The target is a bacterial transposase, or possibly one domain of it. The site is a largely helical surface, with a hydrophobic patch bordered by charged and polar side chains.

Target sequence: MILPSKHLREDRALITIGAEVLQLLREPKTVSRLWSETKRRRDTATPITYDWFVLALDLLFAMGLIAFERGKVQKTRSAT

The starting design, an 89-residue minibinder: VNLKESERLKKKYQRQMMDALDDFFDDLDEAIANGASDAVIERIKRKAKRKFRRIRDKAQKDYDAGKMSDSDMSLIDSQYELLVNIVNN

This is the structural model for those sequences.
């Protein structure tokens, strides 16, 4: 869990991408669909690579905010 | 909703939240270097979370005034949630 935390301290873009992915998870989605939707949301002035997208997923997973079940990513259940 | 104004406000609040996170890591690094107690570290965490909440509340006011789109406000909420979790870990 150490590597994503180190990157988090130094990369504002990673946190921003993570927030965008979290917003898109109103319902469970495949990784492929999330990648497509994340790319489409960003204009050409701030494109992201698949590697950055994967790092953002790793961040959300490490923070306990998402889980992978039955081939889809979904938000973890909150007590509220 | 003026979408250009909404985008401008979203970027502003995102930047303010990231600045607050930078402040948190600076405070945390200094506290650890000084051998701070758990109580001091918890106080630093609470300070950061209060800053995030204040920024989120400002964004909420602009949203309530019709200045921000649903999508942009939802993104601010998502970033707020992520930042709180980072600080708590």

The binder's first helix lies against target R9, R12 and I15, while its third runs past target A19, Q23 and L65. Every structure and outcome here comes from computation, not measurement. Each variant is built on, and compared with, the best design so far: the incumbent.

## Positions 18 and 86

Problem: The replacements are M to E at position 18 and I to F at position 86. The methionine touches target R12 and I15; the isoleucine, target L8, I15 and M63. Would this variant lose grip?

Solution: Yes, its predicted grip loosens greatly, and no reliable pose emerges. Charge beside target I15 or an oversized ring could be responsible.

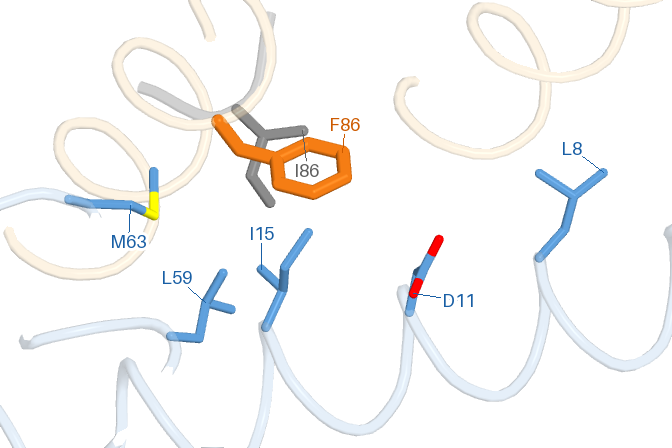
I to F at position 86 near target L8, I15 and M63, with the old side chain gray, the new orange and target residues blue. Dashes in these pictures mark polar contacts in a single prediction; the text follows the consensus of the predictions, so the two can differ.

## Position 15

Problem: The binder's R15 only grazes target R12. Does binding survive R to Y at position 15 intact?

Solution: No, predicted binding weakens, and the binder's placement becomes uncertain. So slight a contact doesn't explain the loss.

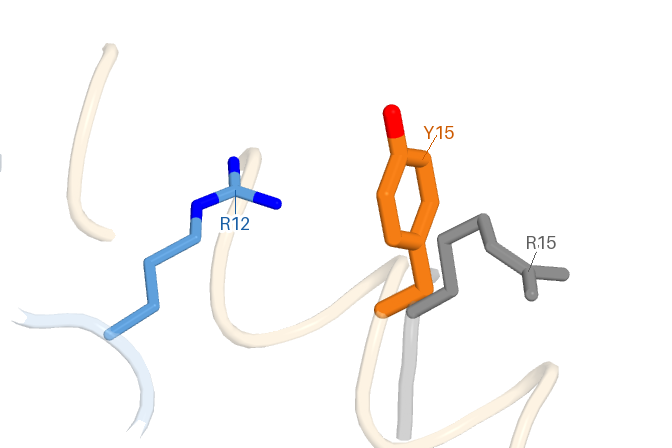
R to Y at position 15, beside target R12.

## Positions 14 and 15

Problem: This variant has Q to R at position 14 and R to L at position 15. The old residues brush target T16 and R12, respectively. Would I regret ordering it?

Solution: Not really; predicted binding is about the same, and the incumbent stays. The new arginine hydrogen-bonds to the backbone of target T16 and forms a salt bridge with target E20, while the leucine skims target R12. Extra polar contacts may only repay the cost of shedding water.

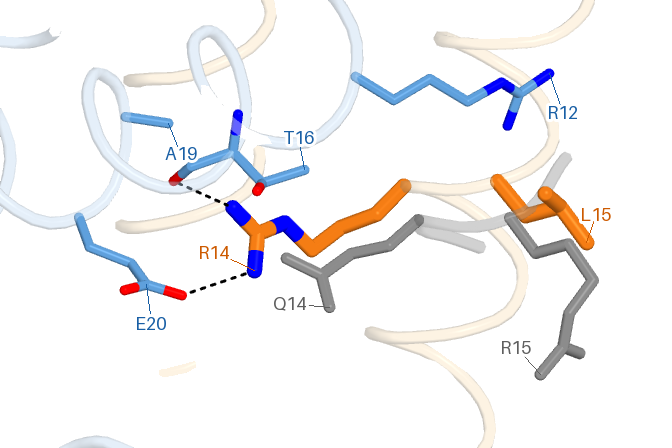
Q to R at position 14 and R to L at position 15, with target R12, T16 and E20.

## Positions 78 and 85

Problem: Binder S78 rests on target A19, and binder N85 on target L65. Do S to G at position 78 and N to K at position 85 make the association less stable?

Solution: Yes, the modelled association is far less stable, with no dependable pose. Glycine may loosen the helix, or lysine may suit its hydrophobic neighbour poorly.

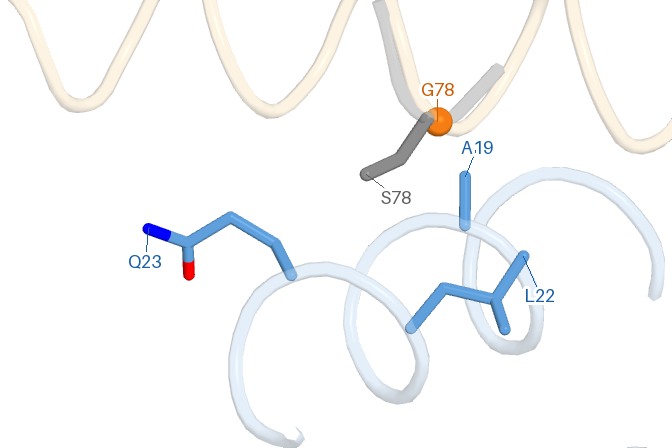
S to G at position 78, with target A19, L22 and Q23.

## Position 18

Problem: Binder M18 sits against target R12 and I15. Would M to L at position 18 cost the binder its grip?

Solution: No, its predicted grip tightens greatly, and this variant becomes the incumbent. Leucine touches the same residues, so the gain probably comes from a better-fitting, less flexible hydrophobic side chain.

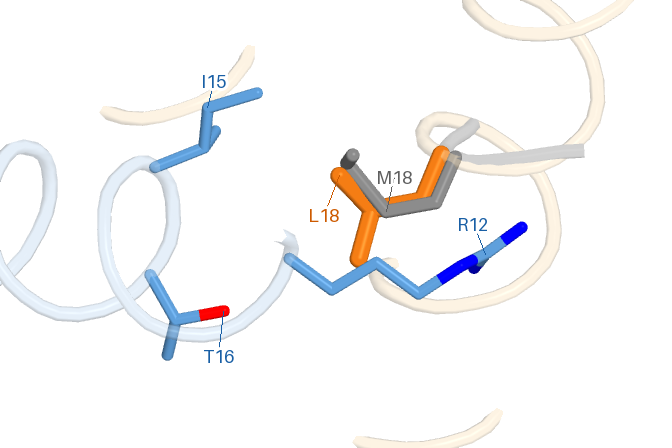
M to L at position 18, with target R12, I15 and T16.

## Positions 26 and 75

Problem: Binder D26 has no lasting target contact, while binder L75 lies across target A19, E20 and Q23. Does binding survive D to Y at position 26 and L to K at position 75?

Solution: No, predicted binding weakens sharply, leaving no trustworthy pose. Losing the leucine's packing is a plausible cause, though the tyrosine may contribute.

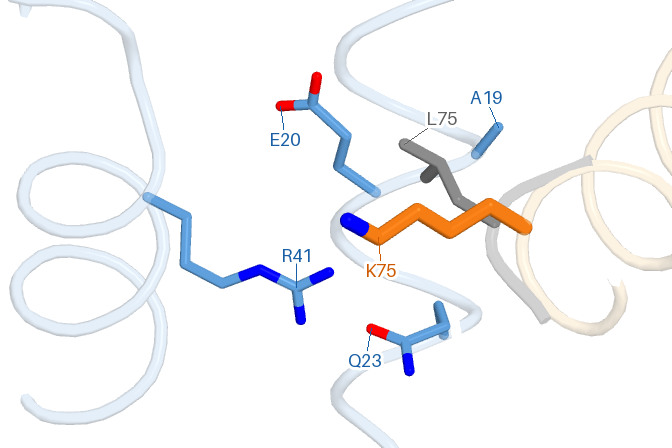
L to K at position 75, with target A19, E20, Q23 and R41.

## Positions 81 and 82

Problem: Here we have E to I at position 81 and L to V at position 82. The glutamate touches target L65; the leucine reaches target I15, G18, L59, L60 and L65. Is this an order I'd regret?

Solution: No, predicted binding improves, and both replacements carry forward. Isoleucine meets target L22 and A79, valine keeps firm contact only with target L65, and binder I86 gains target R9. Trading a charge for hydrophobic packing may outweigh valine's shorter reach.

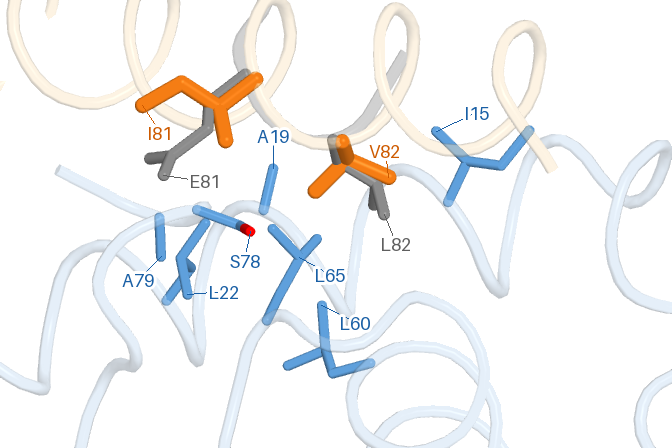
E to I at position 81 and L to V at position 82, with target L22, L65 and A79.

## Positions 19 and 22

Problem: Binder D19 and D22 each form a salt bridge with target R12. Do D to L at position 19 and D to N at position 22 destabilize the complex?

Solution: Yes, computed stability falls steeply, and the binder cannot be placed reliably. Neither new side chain is charged, which probably leaves target R12 without its partners.

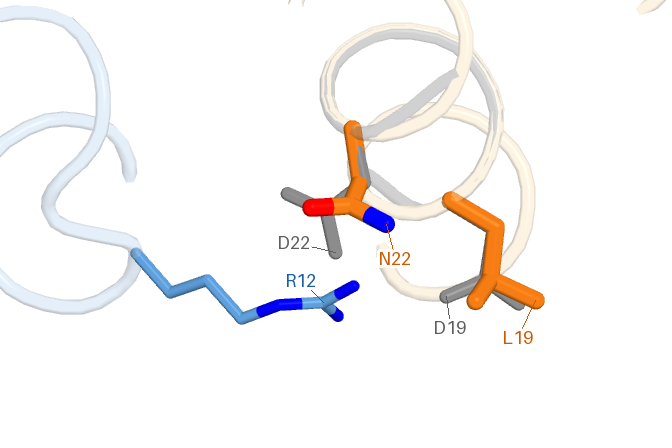
D to L at position 19 and D to N at position 22 near target R12, with the variant laid onto the earlier pose.

## Positions 19 and 86

Problem: Binder D19 pairs with target R12, and binder I86 touches target R9, I15 and M63. With D to K at position 19 and I to L at position 86, would the grip loosen?

Solution: Yes, the predicted grip is far looser, and the pose changes. Lysine just brushes target S78, while leucine lands on target A19, L22 and Q23, with a backbone hydrogen bond to the last. Repulsion between lysine and target R12 may drive the move.

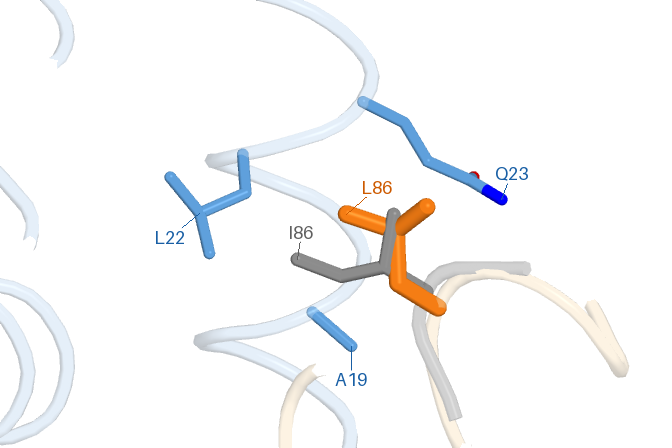
I to L at position 86 near target A19, L22 and Q23, with the old binder laid onto the new pose.

## Positions 78 and 79

Problem: Binder S78 contacts target A19 and L22, and binder Q79 also meets that alanine. Does binding withstand S to G at position 78 and Q to V at position 79?

Solution: No, it is predicted to be much weaker. The pose shifts, neither new residue holds a contact, and binder F25, L75 and I81 lose target E10, Q23 and L22, respectively. Glycine is again a suspect, but is not tested alone.

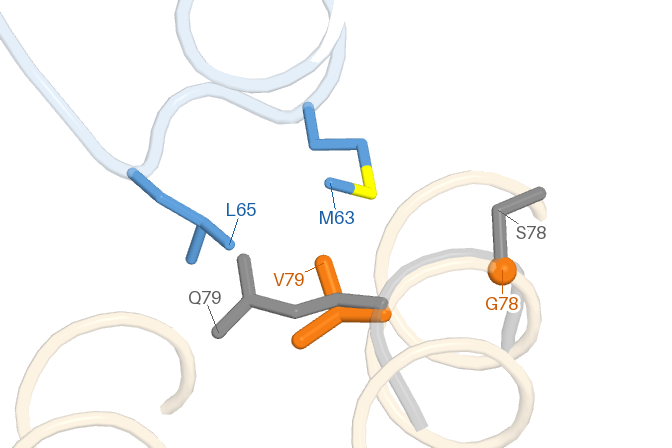
S to G at position 78 and Q to V at position 79, with target M63 and L65 and the old binder laid onto the new pose.

## Positions 21 and 71

Problem: Binder L21 lightly touches target R9 and I15, and binder S71 makes a backbone hydrogen bond to target Q23. Would I regret ordering L to H at position 21 with S to D at position 71?

Solution: No, modelled binding improves, making this the incumbent. Histidine settles against target I15; aspartate keeps the backbone bond and adds a salt bridge to target R26. Binder L18 gains a backbone hydrogen bond to target R12, though binder V82 slips from target L65. Either the packing or the charge pairing could explain the gain.

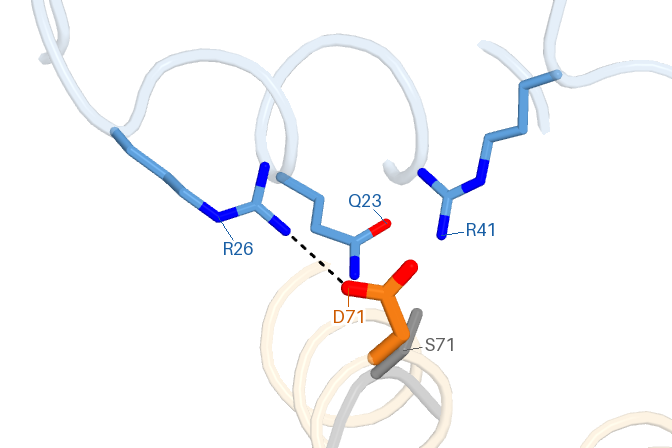
S to D at position 71, with target Q23, R26 and R41.

## Positions 82 and 86

Problem: Binder V82 now only skims the hydrophobic patch, while binder I86 contacts target E10, I15 and M63. Do V to P at position 82 and I to Q at position 86 make the association less stable?

Solution: Yes, far less stable in the prediction. Both new residues touch target M63; proline also meets target L22, and glutamine hydrogen-bonds to the backbone of target R9. Despite some gains elsewhere, binder L18 loses target I15 and binder F25 loses target R9. Proline may distort the helix, and glutamine gives up hydrophobic surface.

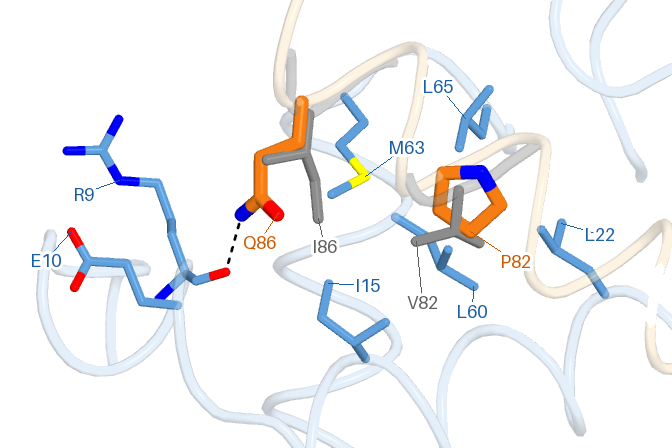
V to P at position 82 and I to Q at position 86, with target R9, L22 and M63.

## Positions 82 and 85

Problem: Binder V82 makes only glancing contacts, and binder N85 leans on target L65. Would a variant with V to L at position 82 and N to A at position 85 lose grip?

Solution: No, its predicted grip tightens, and it becomes the incumbent. The restored leucine reaches target I15, G18, L59, L60 and L65, and alanine fits against target M63 and L65. Binder D71 also gains a salt bridge with target R41. Together, the replacements seem to cover the hydrophobic patch better.

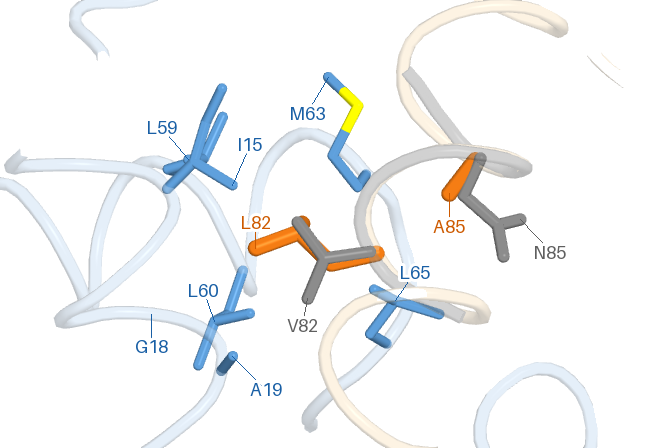
V to L at position 82 and N to A at position 85, with target I15, L60, M63 and L65.

## Positions 18 and 26

Problem: Binder L18 lies against target R12 and I15, and binder D26 now pairs with target R9. Does binding survive L to K at position 18 and D to E at position 26 intact?

Solution: No, computed binding weakens greatly. Lysine stays by target R12 and hydrogen-bonds to target T16 but leaves target I15, while glutamate loses the salt bridge. Binder L28 and I86 shed contacts too. Charge at a hydrophobic position is probably part of the cost.

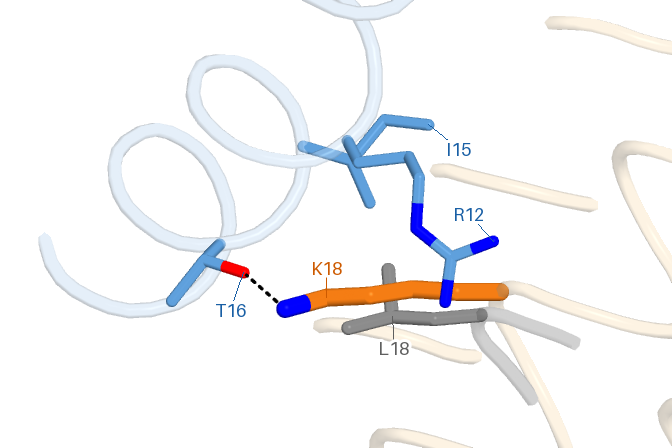
L to K at position 18, with target R12, I15 and T16.

## Positions 28 and 83

Problem: Binder L28 touches target H7, and binder L83 touches target I15. Would I be sorry to order L to M at position 28 with L to V at position 83?

Solution: Not really; expected binding is about unchanged, and the incumbent stays. Valine keeps target I15, while methionine disengages and binder H21 and F25 lose contacts with the target's loop. That edge of the interface may tolerate some rearrangement.

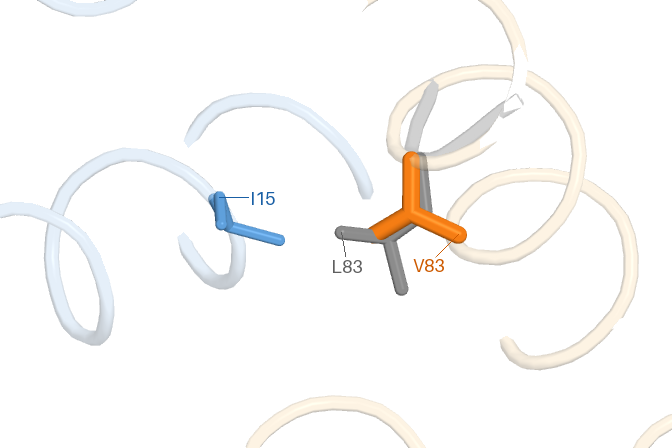
L to V at position 83, beside target I15.

## Positions 18 and 83

Problem: Binder L18 and L83 both contact target I15, and the former also holds target R12. Do L to Q at position 18 and L to F at position 83 destabilize the association?

Solution: Yes, predicted stability drops sharply. Phenylalanine keeps target I15, but glutamine retains only target R12, and binder D22 and F25 lose target R9. Polarity at position 18 again looks costly, although the larger ring may share the blame.

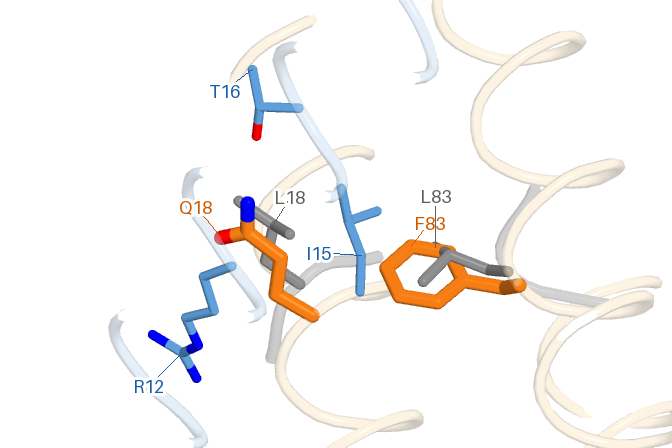
L to Q at position 18 and L to F at position 83, with target R12, I15 and T16.

## What the target wants

The best design overall is predicted to bind far better than the start: VNLKESERLKKKYQRQMLDAHDDFFDDLDEAIANGASDAVIERIKRKAKRKFRRIRDKAQKDYDAGKMSDDDMSLIDSQYILLVAIVNN

It carries M to L at position 18, L to H at position 21, S to D at position 71, E to I at position 81 and N to A at position 85.

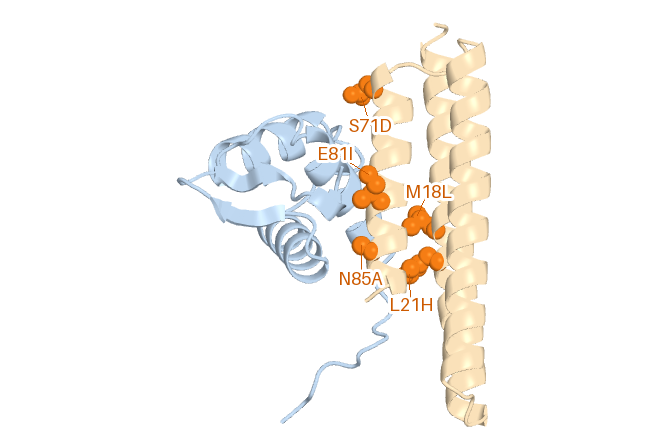
The final complex, with the target pale blue, the binder pale orange and side chains that differ from the start as orange spheres.

On the binder's first helix, the predictions favor leucine at position 18 against target I15, the only gain traced to a single replacement. Around it, aspartates at 19, 22 and 26 complement target R9 and R12, while binder H21 and F25 cover the neighbouring loop.

On the third helix, they favor a nonpolar face of L75, I81, L82, A85 and I86, spanning target A19, L22, L60, M63 and L65. Serine at 78 sits within that face, and aspartate at 71 meets the target's arginines at its edge.

The warnings come mostly from paired replacements, so they are tentative. The predictions favor keeping the binder's R15 over tyrosine, preserving the acids facing target R12, and avoiding charged or polar residues at 18, lysine at 75, and glycine or proline along the third helix's binding face.